# Fitting an antibody to a Ribonuclease R winged-helix domain-containing protein

This site on a Ribonuclease R winged-helix domain-containing protein posed a problem of mixed chemistry. Helical leucines lay among charged side chains and open loops, so a binder had to cover greasy surface without leaving polar groups buried and unpaired.

Target sequence: MSLKDGLILEFLDEHDLELPAKPLYRNLNRHGHEIGYSTVRQRLKELEKHGLLEKVDEAGYYHLTTEGKAYLAGELELNDIE

Starting antibody Fv: VH: QVQLQESGPGLVKPSETLSLTCTVSGFSFTFFYVHWVRQAPGKGLEWLGVISRYGLKHYNTPFTSRLTISVDTSKNQFSLKLSSVTAADTAVYYCARDDNTAFDHWGQGTLVTVSS VL: EIVLTQSPDFQSVTPKEKVTITCRASQSVSNDLHWYQQKPDQSPKLLIKHTSTLESGIPSRFSGSGSGTDFTLTINSLEAEDAATYYCQQSNSFPLTFGQGTKLEIK

In silico complex, binder last:
Amino acid sequence: MSLKDGLILEFLDEHDLELPAKPLYRNLNRHGHEIGYSTVRQRLKELEKHGLLEKVDEAGYYHLTTEGKAYLAGELELNDIE
Amino acid sequence: QVQLQESGPGLVKPSETLSLTCTVSGFSFTFFYVHWVRQAPGKGLEWLGVISRYGLKHYNTPFTSRLTISVDTSKNQFSLKLSSVTAADTAVYYCARDDNTAFDHWGQGTLVTVSS
Amino acid sequence: EIVLTQSPDFQSVTPKEKVTITCRASQSVSNDLHWYQQKPDQSPKLLIKHTSTLESGIPSRFSGSGSGTDFTLTINSLEAEDAATYYCQQSNSFPLTFGQGTKLEIK
């Protein structure tokens, strides 16, 4: 997990969004957050792997899972389990 | 303008709990993290942990059993508690803001001395 | 944990000279390497973020370069007020870590 993961998760949660990597990257930068496209893609894959995001179709849209919301609220600690 | 200010008791007895508050003002809508960093006299900077404005947190490994970081979002107050302190916990304690880049705003720091 | 090793630990420098400080990471930190200046009895101050981006209000004599594991902070023409301790810090991975610091003094 990294600080960029928290940024991505809270951005999606605060706006109640479902987005693919490129629109997410563009909107993060529009809101003043300096983050690269390849980084956003990489972190989205890792967040899905850990069960905090779910990929909802072949177009690559992501949204928060129940676990992702619990993690943001400090109610779930990440370790080797998901 | 973003401002951070640490407050808390300057003297704590060994084995007790060190308790500090960081009050953040001047921010707007942007997401940010508050980090806690300490510096023992004559030593370097040590990262303790981080919390987002909404409660997402992570602790440095040596501190996971003793450290609790929390936030009162309504007051924009960030708290640090470190239990079972020893003389090794004597340091200046800083809170610092991070909005996804680096630690761009720091509090003035508060010295906490652990002594009988 | 990513260990950041700075070099040198200490340097006594003449004004107007070029100063370089290095930071070596035990594993790649991508470009997530930042530099801070700390004067005695003061809080650290951000100088350079993401390897080479100069923070607003920082004099242009400061610059940063590098990538991956090897990074450099450069002061092109040292001023007396640059006497301070300098730290590198990585934000690529938890736990966040600082270098041990480099103290610059004026001859």
């Amino acid at each position: 997990m990294s600080l960029k993961d928290g940024l991505i998760l809270e951005f999606l949660d605060e706006h109640d969004l479902e987005l693919p990597a490129k629109p997410l990257y563009r909107n993060l930068n529009r809101h003043g957050h300096e983050i690269g496209y390849s980084t956003v893609r990489q972190r989205l894959k890792e967040l899905e792997k850990h069960g905090l995001l779910e990929k909802v179709d072949e177009a690559g849209y992501y949204h928060l899972t129940t676990e992702g919301k619990a993690y943001l609220a400090g109610e779930l600690e990440l370790n080797d389990i998901e | 303008q973003v401002q951070l200010q640490e407050s808390g008791p300057g003297l704590v007895k060994p084995s007790e709990t060190l308790s500090l508050t960081c009050t953040v003002s001047g921010f707007s809508f942007t997401f940010f993290y508050v980090h806690w960093v300490r510096q023992a006299p004559g030593k370097g900077l040590e990262w303790l942990g981080v919390i987002s404005r909404y409660g997402l947190k992570h602790y440095n490994t040596p501190f996971t059993s003793r450290l609790t970081i929390s936030v009162d979002t309504s007051k924009n107050q960030f708290s640090l508690k470190l239990s079972s302190v020893t003389a090794a916990d004597t340091a200046v304690y800083y809170c610092a803001r991070d909005d996804n880049t680096a630690f761009d705003h720091w509090g003035q720091g508060t010295l906490v001395t652990v002594s009988s | 944990e990513i260990v950041l090793t700075q070099s040198p630990d200490f340097q006594s420098v003449t004004p107007k000279e070029k100063v370089t400080i290095t930071c070596r990471a035990s594993q790649s930190v991508s470009n997530d390497l930042h530099w801070y200046q700390q004067k005695p009895d003061q809080s650290p101050k951000l100088l350079i973020k993401h390897t080479s981006t100069l923070e607003s209000g920082i004099p242009s004599r400061f610059s940063g370069s590098g990538s991956g594991t090897d990074f450099t902070l450069t002061i092109n023409s040292l001023e007396a007020e640059d006497a301070a301790t300098y730290y590198c810090q990585q934000s690529n991975s938890f736990p966040l870590t600082f270098g041990q610091g480099t103290k610059l003094e004026i001859k």

All structures were computed, and each outcome came from comparing predicted interfaces rather than from measurement. Numbering runs sequentially along each chain; binder residues carry VH or VL, and unlabelled residues are the target's.

Initially, VH Tyr33, VH His35 and VL Phe94 gathered around Leu3, while VH Leu56 lay against Tyr71 and Leu72. VH Ser52 hydrogen-bonded to Glu10, and VL Asp32 paired with Lys4. Each mutant was built on the best design so far, called the reference.

## VH Tyr33Trp and VH Asn100Asp

The binder was changed by VH Tyr33Trp and VH Asn100Asp. What followed for predicted binding was severe impairment.

In CDR-H1, VH Tyr33 had hydrogen-bonded to the backbone of Leu3 and Leu7; in CDR-H3, VH Asn100 had bonded to that of Glu34. The mutant could not be placed reliably. Perhaps the indole was too bulky, or Glu34 repelled the new carboxylate.

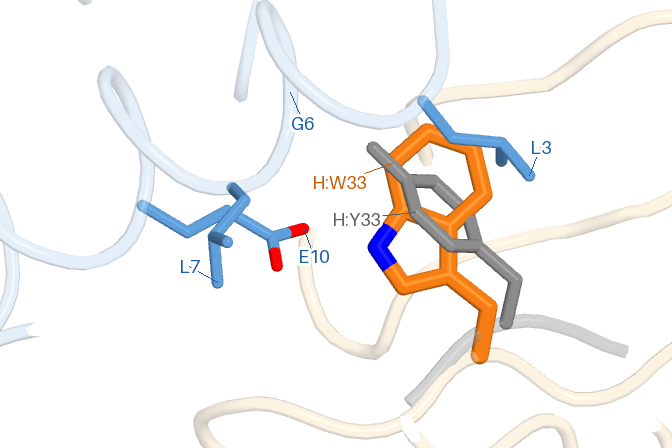
VH Tyr33Trp is shown near Leu3, Gly6, Leu7 and Glu10, with the old side chain gray, the new one orange and target residues blue. Only one of the repeated predictions is pictured each time, with dashes for its possible hydrogen bonds; the text follows the consensus of the predictions, so the two can differ.

## VH Tyr33Phe and VH Tyr54Ser

Judged against the reference, the VH Tyr33Phe and VH Tyr54Ser mutant's predicted hold on the target was firmer.

Lacking the hydroxyl, VH Phe33 gave up the backbone hydrogen bonds but rested against Leu3 and Gly6. In CDR-H2, VH Ser54 replaced ring packing on Glu10 with hydrogen bonds to Glu10 and the Leu72 backbone. A small donor plausibly suited that carboxylate better, though neither swap was tested alone. Both entered the reference.

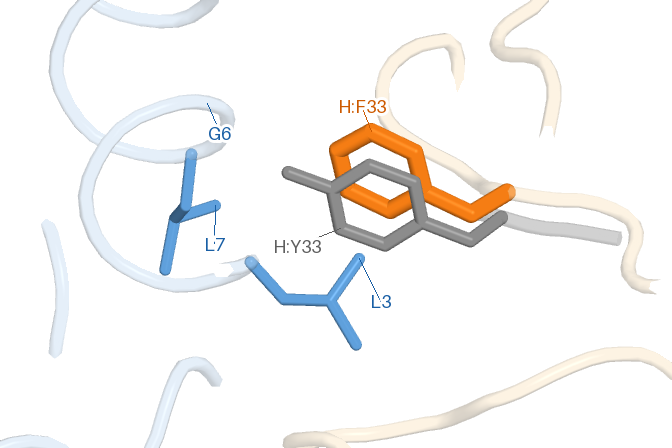
VH Tyr33Phe is shown with Leu3, Gly6 and Leu7.

## VH Asp98Asn and VH Thr101Asp

VH Asp98Asn with VH Thr101Asp was predicted to leave the antibody binding more tightly.

Within CDR-H3, VH residue 98 still only grazed Leu3, while VH Asp101 traded threonine's Leu3 packing for a seemingly unfavorable place near Glu34. Compensation may have come from elsewhere: VL Lys49 formed a salt bridge with Glu34, VH Asp99 gained a hydrogen bond to His33, and VH Asn100 shifted its packing from Glu34 to Leu7. Both swaps were kept.

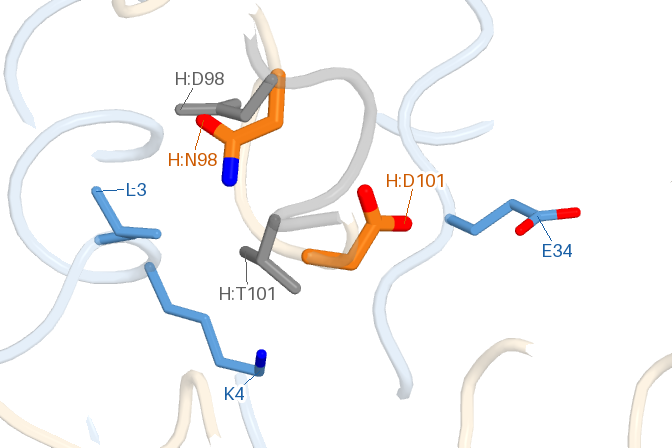
VH Thr101Asp and VH Asp98Asn are shown with Leu3, Lys4 and Glu34.

## VL Asp32Tyr and VL Ser93Trp

The binder received VL Asp32Tyr and VL Ser93Trp. The computed consequence was a large loss of binding.

VL Asp32, in CDR-L1, had formed a salt bridge with Lys4, whereas VL Ser93, in CDR-L3, had hardly reached Met1. No dependable complex emerged. Losing a charge partner and adding large rings were both possible causes, and the reference stood.

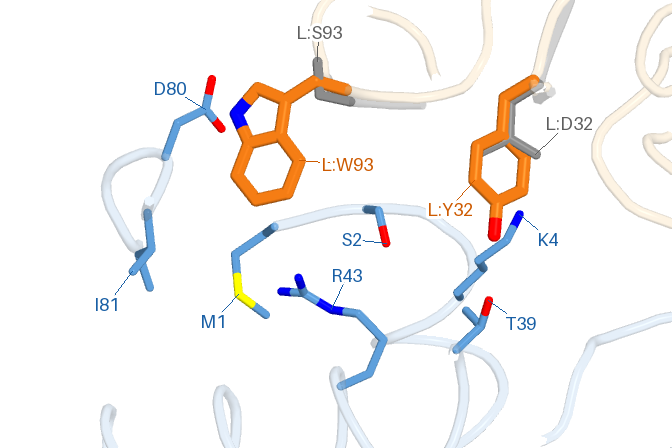
VL Ser93Trp and VL Asp32Tyr are overlaid on the reference pose near Met1, Ser2 and Lys4.

## VH Phe31Gln, VH Leu56Phe and VL Lys49Arg

With VH Phe31Gln, VH Leu56Phe and VL Lys49Arg, the modelled hold was looser than the reference's.

VH Phe31 had covered Gly6, Leu7 and Glu10, but glutamine merely brushed the target. In the framework, VL Arg49 lost the Glu34 salt bridge despite retaining the charge. VH Phe56 kept leucine's contacts and added Gly6, apparently too little to compensate.

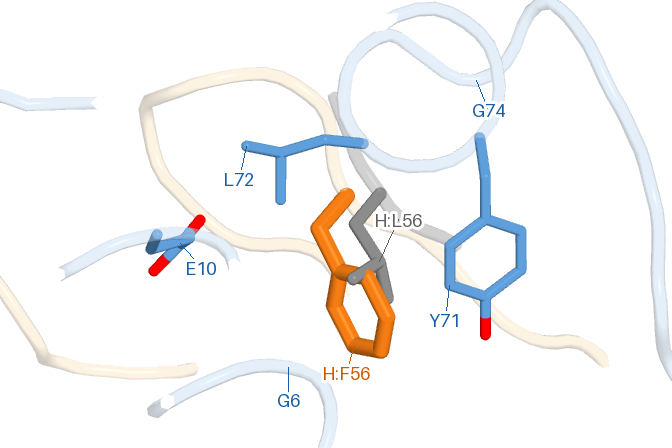
VH Leu56Phe is shown with Gly6, Tyr71 and Leu72.

## VH Phe29Leu, VH Phe31Ile and VL Ser93Lys

Together, VH Phe29Leu, VH Phe31Ile and VL Ser93Lys were expected to leave the antibody binding far less tightly.

The CDR-H1 rings had touched separate patches: VH Phe29 met His33, and VH Phe31 met the helix around Leu7. VL Ser93 had skimmed Met1. Without a trustworthy arrangement for the mutant, contacts could not identify the responsible swap.

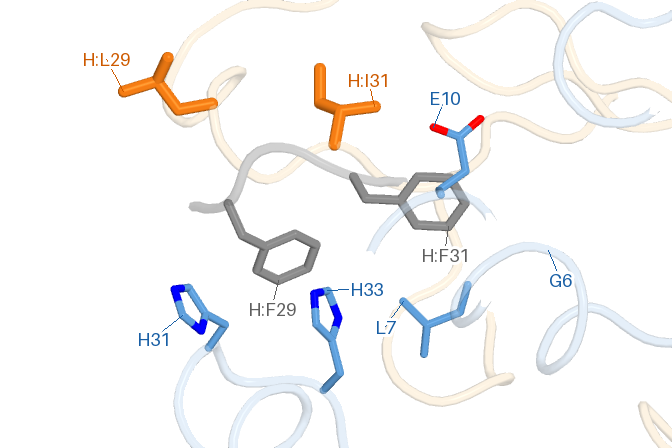
VH Phe31Ile and VH Phe29Leu are overlaid on the reference pose near Leu7, Glu10 and His33.

## VH Ser52Ile and VH Asn100Tyr

The binder was altered by VH Ser52Ile and VH Asn100Tyr. Predicted binding fell steeply.

VH Ser52 had hydrogen-bonded to Glu10. In this reference, VH Asn100 nestled among Leu3, Lys4 and Leu7 and hydrogen-bonded to Lys4. The mutant's placement was uncertain; isoleucine offered no hydroxyl, and tyrosine may have fitted poorly in asparagine's space.

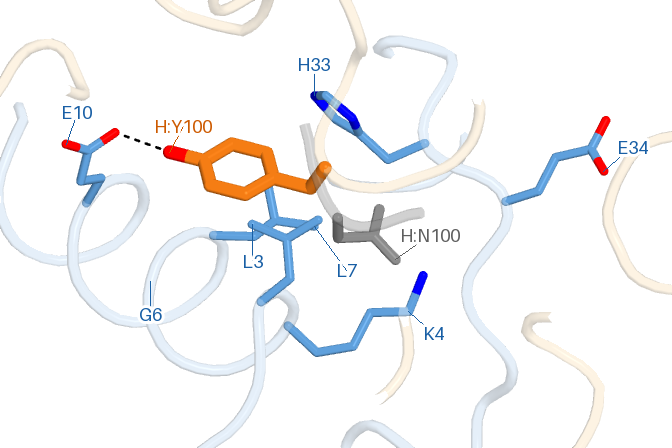
VH Asn100Tyr is shown with Leu3, Lys4, Leu7 and Glu34.

## VH Phe29Leu and VH Leu56Met

Compared with the reference, the VH Phe29Leu and VH Leu56Met mutant had a weaker computed grip.

VH Leu29 lost the ring's contact with His33, while VH Met56 preserved the packing against Tyr71 and Leu72 and the backbone bond to Leu72. The VH Asp99 hydrogen bond to His33 and VL Lys49 bridge to Glu34 also disappeared, suggesting a loosening along that target loop.

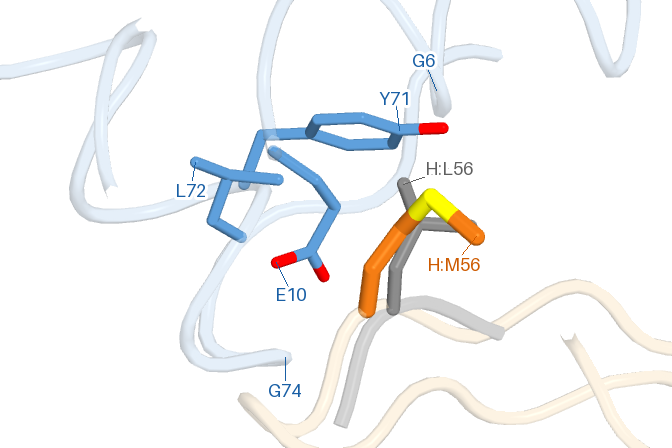
VH Leu56Met is shown with Tyr71, Leu72 and Gly74.

## VH Gly55Tyr and VH Leu56Gln

By prediction, VH Gly55Tyr and VH Leu56Gln left the antibody binding much less tightly.

VH Gly55 had skirted Leu72, Ala73 and Gly74, next to where VH Leu56 covered Tyr71 and Leu72. No convincing complex was found. Replacing glycine may have strained the CDR-H2 turn, and glutamine would have put a polar amide on a greasy patch.

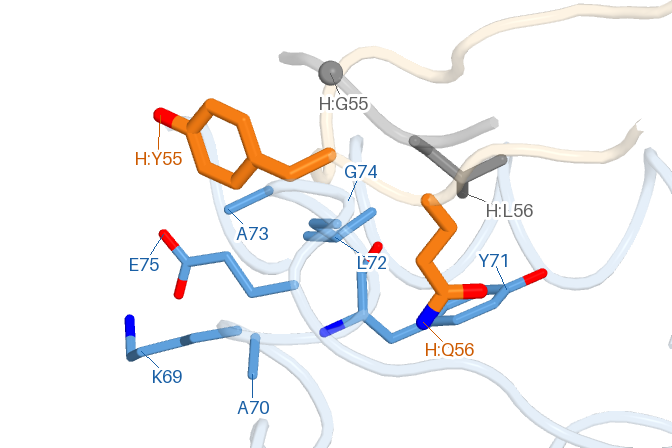
VH Leu56Gln and VH Gly55Tyr are overlaid on the reference pose near Tyr71, Leu72, Ala73 and Gly74.

## VH Thr30Asn and VH Asn100Trp

The binder was changed by VH Thr30Asn and VH Asn100Trp. What followed was a major impairment of modelled binding.

VH Asn30 lost threonine's hydrogen bond to Glu14. VH Trp100 spread across Lys4, Leu7, His33, Glu34 and Ile35 but lacked asparagine's hydrogen bonds to Lys4. Broader packing apparently could not repay the lost polar interactions.

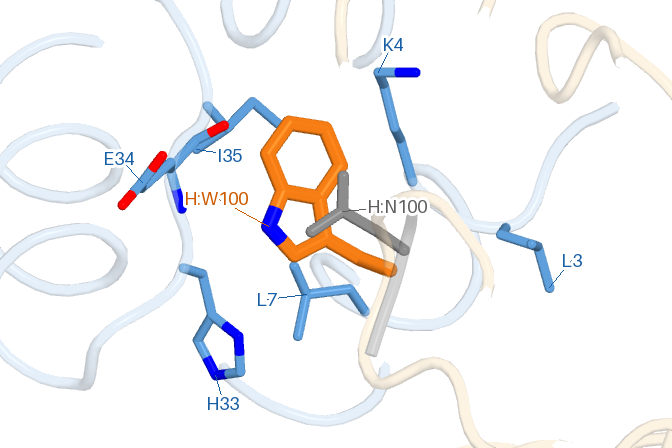
VH Asn100Trp is shown with Lys4, Leu7, His33, Glu34 and Ile35.

## VH Thr30Tyr, VH Leu56Val and VH Lys57Ser

Against the reference, the mutant carrying VH Thr30Tyr, VH Leu56Val and VH Lys57Ser had a far looser predicted hold.

VH Thr30 had bonded to Glu14, VH Leu56 had covered Tyr71 and Leu72, and VH Lys57 had grazed Gly74. The new contacts could not be established. Tyrosine was possibly too long for the first role, and valine too short for the second.

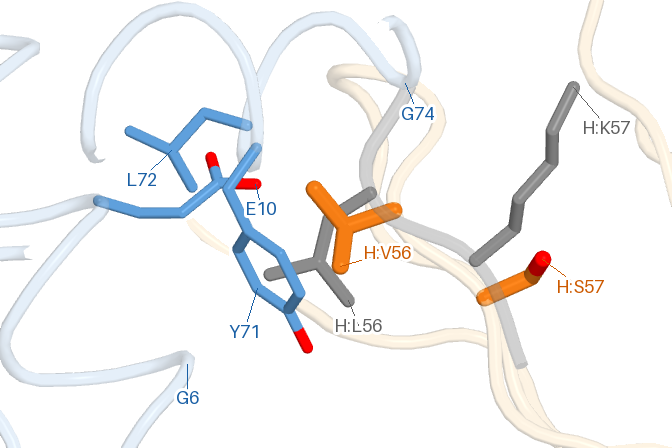
VH Leu56Val and VH Lys57Ser are shown with Tyr71, Leu72 and Gly74.

## VH Phe31Ile, VH Asp104Lys and VL Asn92Asp

VH Phe31Ile, VH Asp104Lys and VL Asn92Asp were predicted to leave the antibody binding more tightly.

VH Ile31 retained Leu7 and Glu10 and exchanged Gly6 for Phe11, a reasonable partner for a branched hydrocarbon. VH residue 104 had no consistent target contact before or after, and VL Asp92 remained marginal near Met1 and Ser2. Elsewhere, VH Phe29 reached Gly32, VH Lys57 settled against Gly74, and VL Phe94 gained a backbone bond to Met1.

All three swaps were kept, with credit unresolved. VH Phe31Ile had earlier appeared in a losing mutant, showing how much companion swaps could matter.

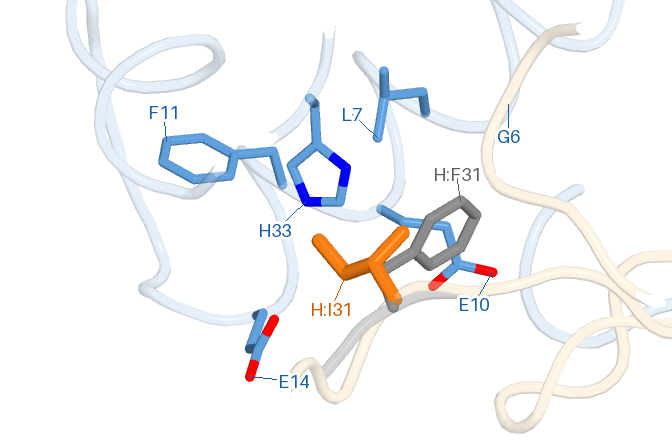
VH Phe31Ile is shown with Leu7, Glu10 and Phe11.

## VH Ile31Lys and VL Lys49His

The binder received VH Ile31Lys and VL Lys49His. Computed binding suffered greatly.

The antibody adopted a different pose, in which VH Lys31 paired with Glu54 instead of covering Leu7, Glu10 and Phe11. VL His49 lost the Glu34 bridge. The new salt bridge evidently did not make up for the abandoned arrangement.

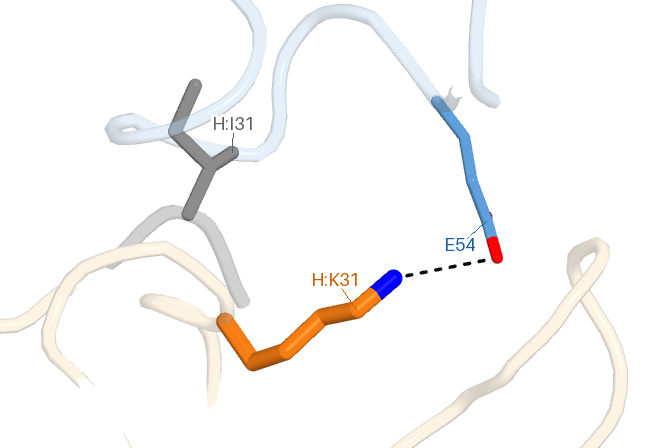
VH Ile31Lys is shown with Glu54, with the reference laid onto the mutant's pose.

## VH Ser52Tyr and VH Gly55Tyr

Judged against the reference, the VH Ser52Tyr and VH Gly55Tyr mutant's modelled hold was much looser.

VH Tyr52 exchanged serine's Glu10 hydrogen bond for one to the Leu3 backbone and leaned on Gly6 and Glu10. VH Tyr55 lost the backbone bond that glycine had by then formed with Gly74. VH Phe29 also came away from His31, Gly32 and His33, suggesting that bulk in CDR-H2 displaced CDR-H1.

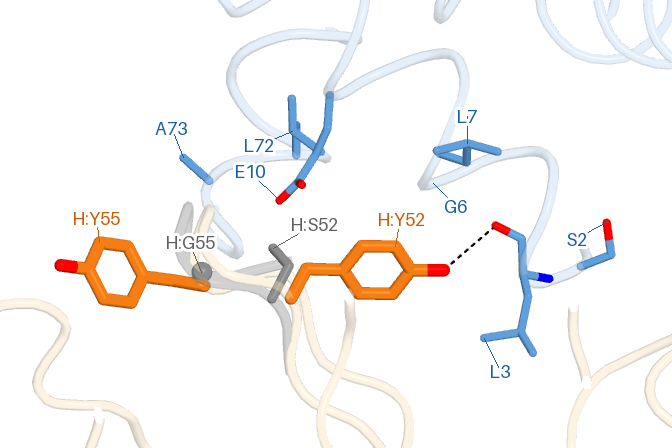
VH Ser52Tyr and VH Gly55Tyr are shown with Leu3, Gly6, Glu10 and Leu72.

## VH Thr30Tyr and VH His35Arg

VH Thr30Tyr with VH His35Arg was expected to leave the antibody binding far more weakly.

VH Thr30 had supplied the Glu14 hydrogen bond, and VH His35 had flanked Leu3. No reliable binding geometry emerged. Arginine may have buried a charge beside leucine, while tyrosine may have overshot Glu14.

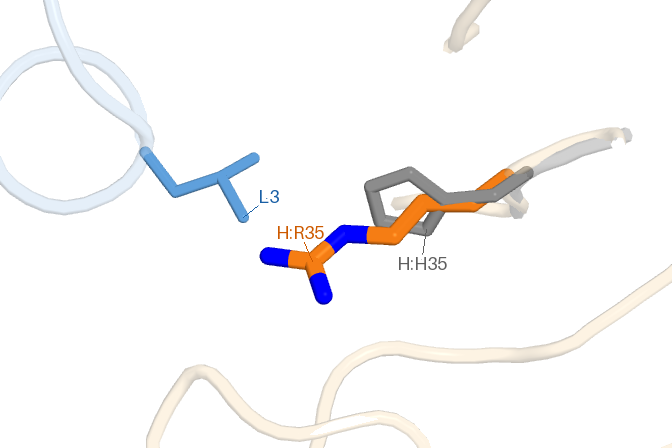
VH His35Arg is overlaid on the reference pose beside Leu3.

## VH Ser52Asn, VL Phe94Asn and VL Leu96Gln

The binder was altered by VH Ser52Asn, VL Phe94Asn and VL Leu96Gln. A sharp decline in predicted binding followed.

VL Phe94 had covered Met1, Ser2 and Leu3, VL Leu96 had lightly touched Leu3, and VH Ser52 had bonded to Glu10. The mutant's position was unresolved, but amides in CDR-L3 plausibly deprived Leu3 of its nonpolar shelter.

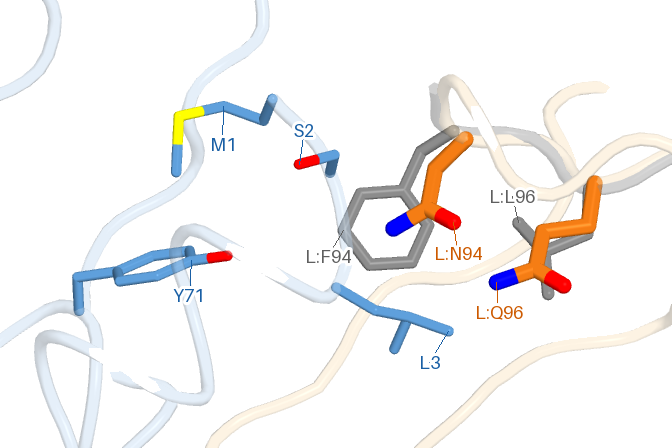
VL Phe94Asn and VL Leu96Gln are overlaid on the reference pose near Met1, Ser2 and Leu3.

## VH Phe29Lys and VL Ser91Thr

Relative to the reference, the VH Phe29Lys and VL Ser91Thr mutant's computed hold was firmer.

VH Lys29 gave up His31 but still lay along Gly32 and His33, adding a hydrogen bond to the Gly32 backbone. Lysine's hydrocarbon stem and donor tip seemed suited to this loop. VL Thr91, with its extra methyl group, packed against Leu3, whereas serine had only grazed Ser2.

VH Asn98 also gained packing on Leu3 and VH Asn100 on Glu34, although VH Ile31 lost Leu7 and VH Asp99 lost His33. Both swaps were carried forward.

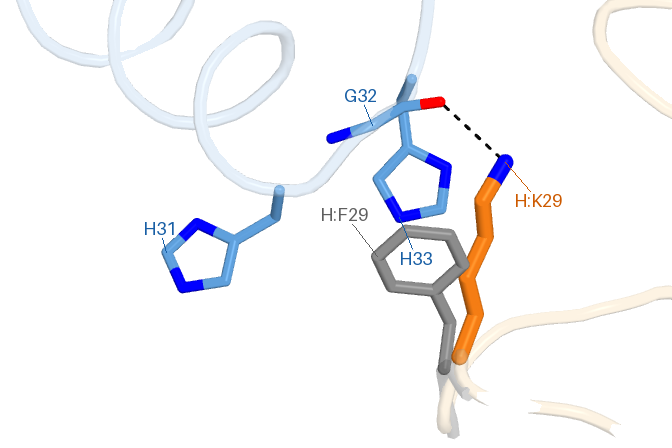
VH Phe29Lys is shown with His31, Gly32 and His33.

## VH Asn100Phe and VL Phe94Arg

By prediction, VH Asn100Phe and VL Phe94Arg left the antibody binding far less tightly.

VH Asn100 had hydrogen-bonded to the Glu34 backbone, and VL Phe94 had covered Met1 through Leu3. The mutant could not be positioned with confidence. Removing an amide from a polar site and bringing charge to a greasy one were both plausible causes.

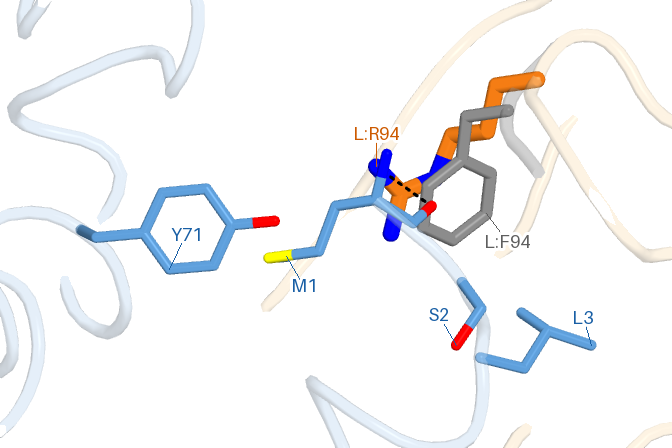
VL Phe94Arg is shown with Met1, Ser2, Leu3 and Tyr71.

## The resulting design

The best design combined VH Phe29Lys, VH Phe31Ile, VH Tyr33Phe, VH Tyr54Ser, VH Asp98Asn, VH Thr101Asp, VH Asp104Lys, VL Ser91Thr and VL Asn92Asp. Its predicted binding was far better than the starting antibody's, and in its confidently modelled interface VH Asp101 formed a salt bridge with Lys4.

Its sequence: VH: QVQLQESGPGLVKPSETLSLTCTVSGFSKTIFFVHWVRQAPGKGLEWLGVISRSGLKHYNTPFTSRLTISVDTSKNQFSLKLSSVTAADTAVYYCARNDNDAFKHWGQGTLVTVSS VL: EIVLTQSPDFQSVTPKEKVTITCRASQSVSNDLHWYQQKPDQSPKLLIKHTSTLESGIPSRFSGSGSGTDFTLTINSLEAEDAATYYCQQTDSFPLTFGQGTKLEIK

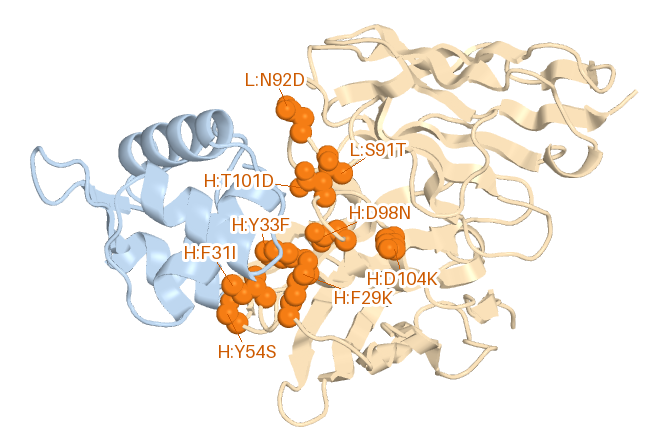
The final complex is shown with the target pale blue, the binder pale orange and side chains that differ from the start as orange spheres.

## What this target wanted from a binder

Because swaps always came in groups, preferences at single positions remained inferences. The predictions favored enclosing Leu3 with rings at VH Phe33, VH His35 and VL Phe94, helped by VL Thr91. They also favored medium-sized hydrophobic residues against the helices: VH Ile31 by Phe11, and VH Leu56 on Tyr71 and Leu72.

Around that core, they favored small hydroxyl donors, with VH Ser52 and VH Ser54 facing Glu10 and VH Thr30 facing Glu14. VH Lys29, VH Gly55 and VH Asn100 bonded to the target's loop backbone. VL Asp32 and VH Asp101 countered Lys4, and lysine remained preferred at VL 49, although its Glu34 bridge was absent from the final model.

The predictions disfavored mutants with aromatic bulk at VH 30, 52, 55 or 100, polar replacements at VH 31 or VL 94, or any tested substitute for VH Leu56. Added packing was best avoided when it cost an existing hydrogen bond to Glu10 or Glu14.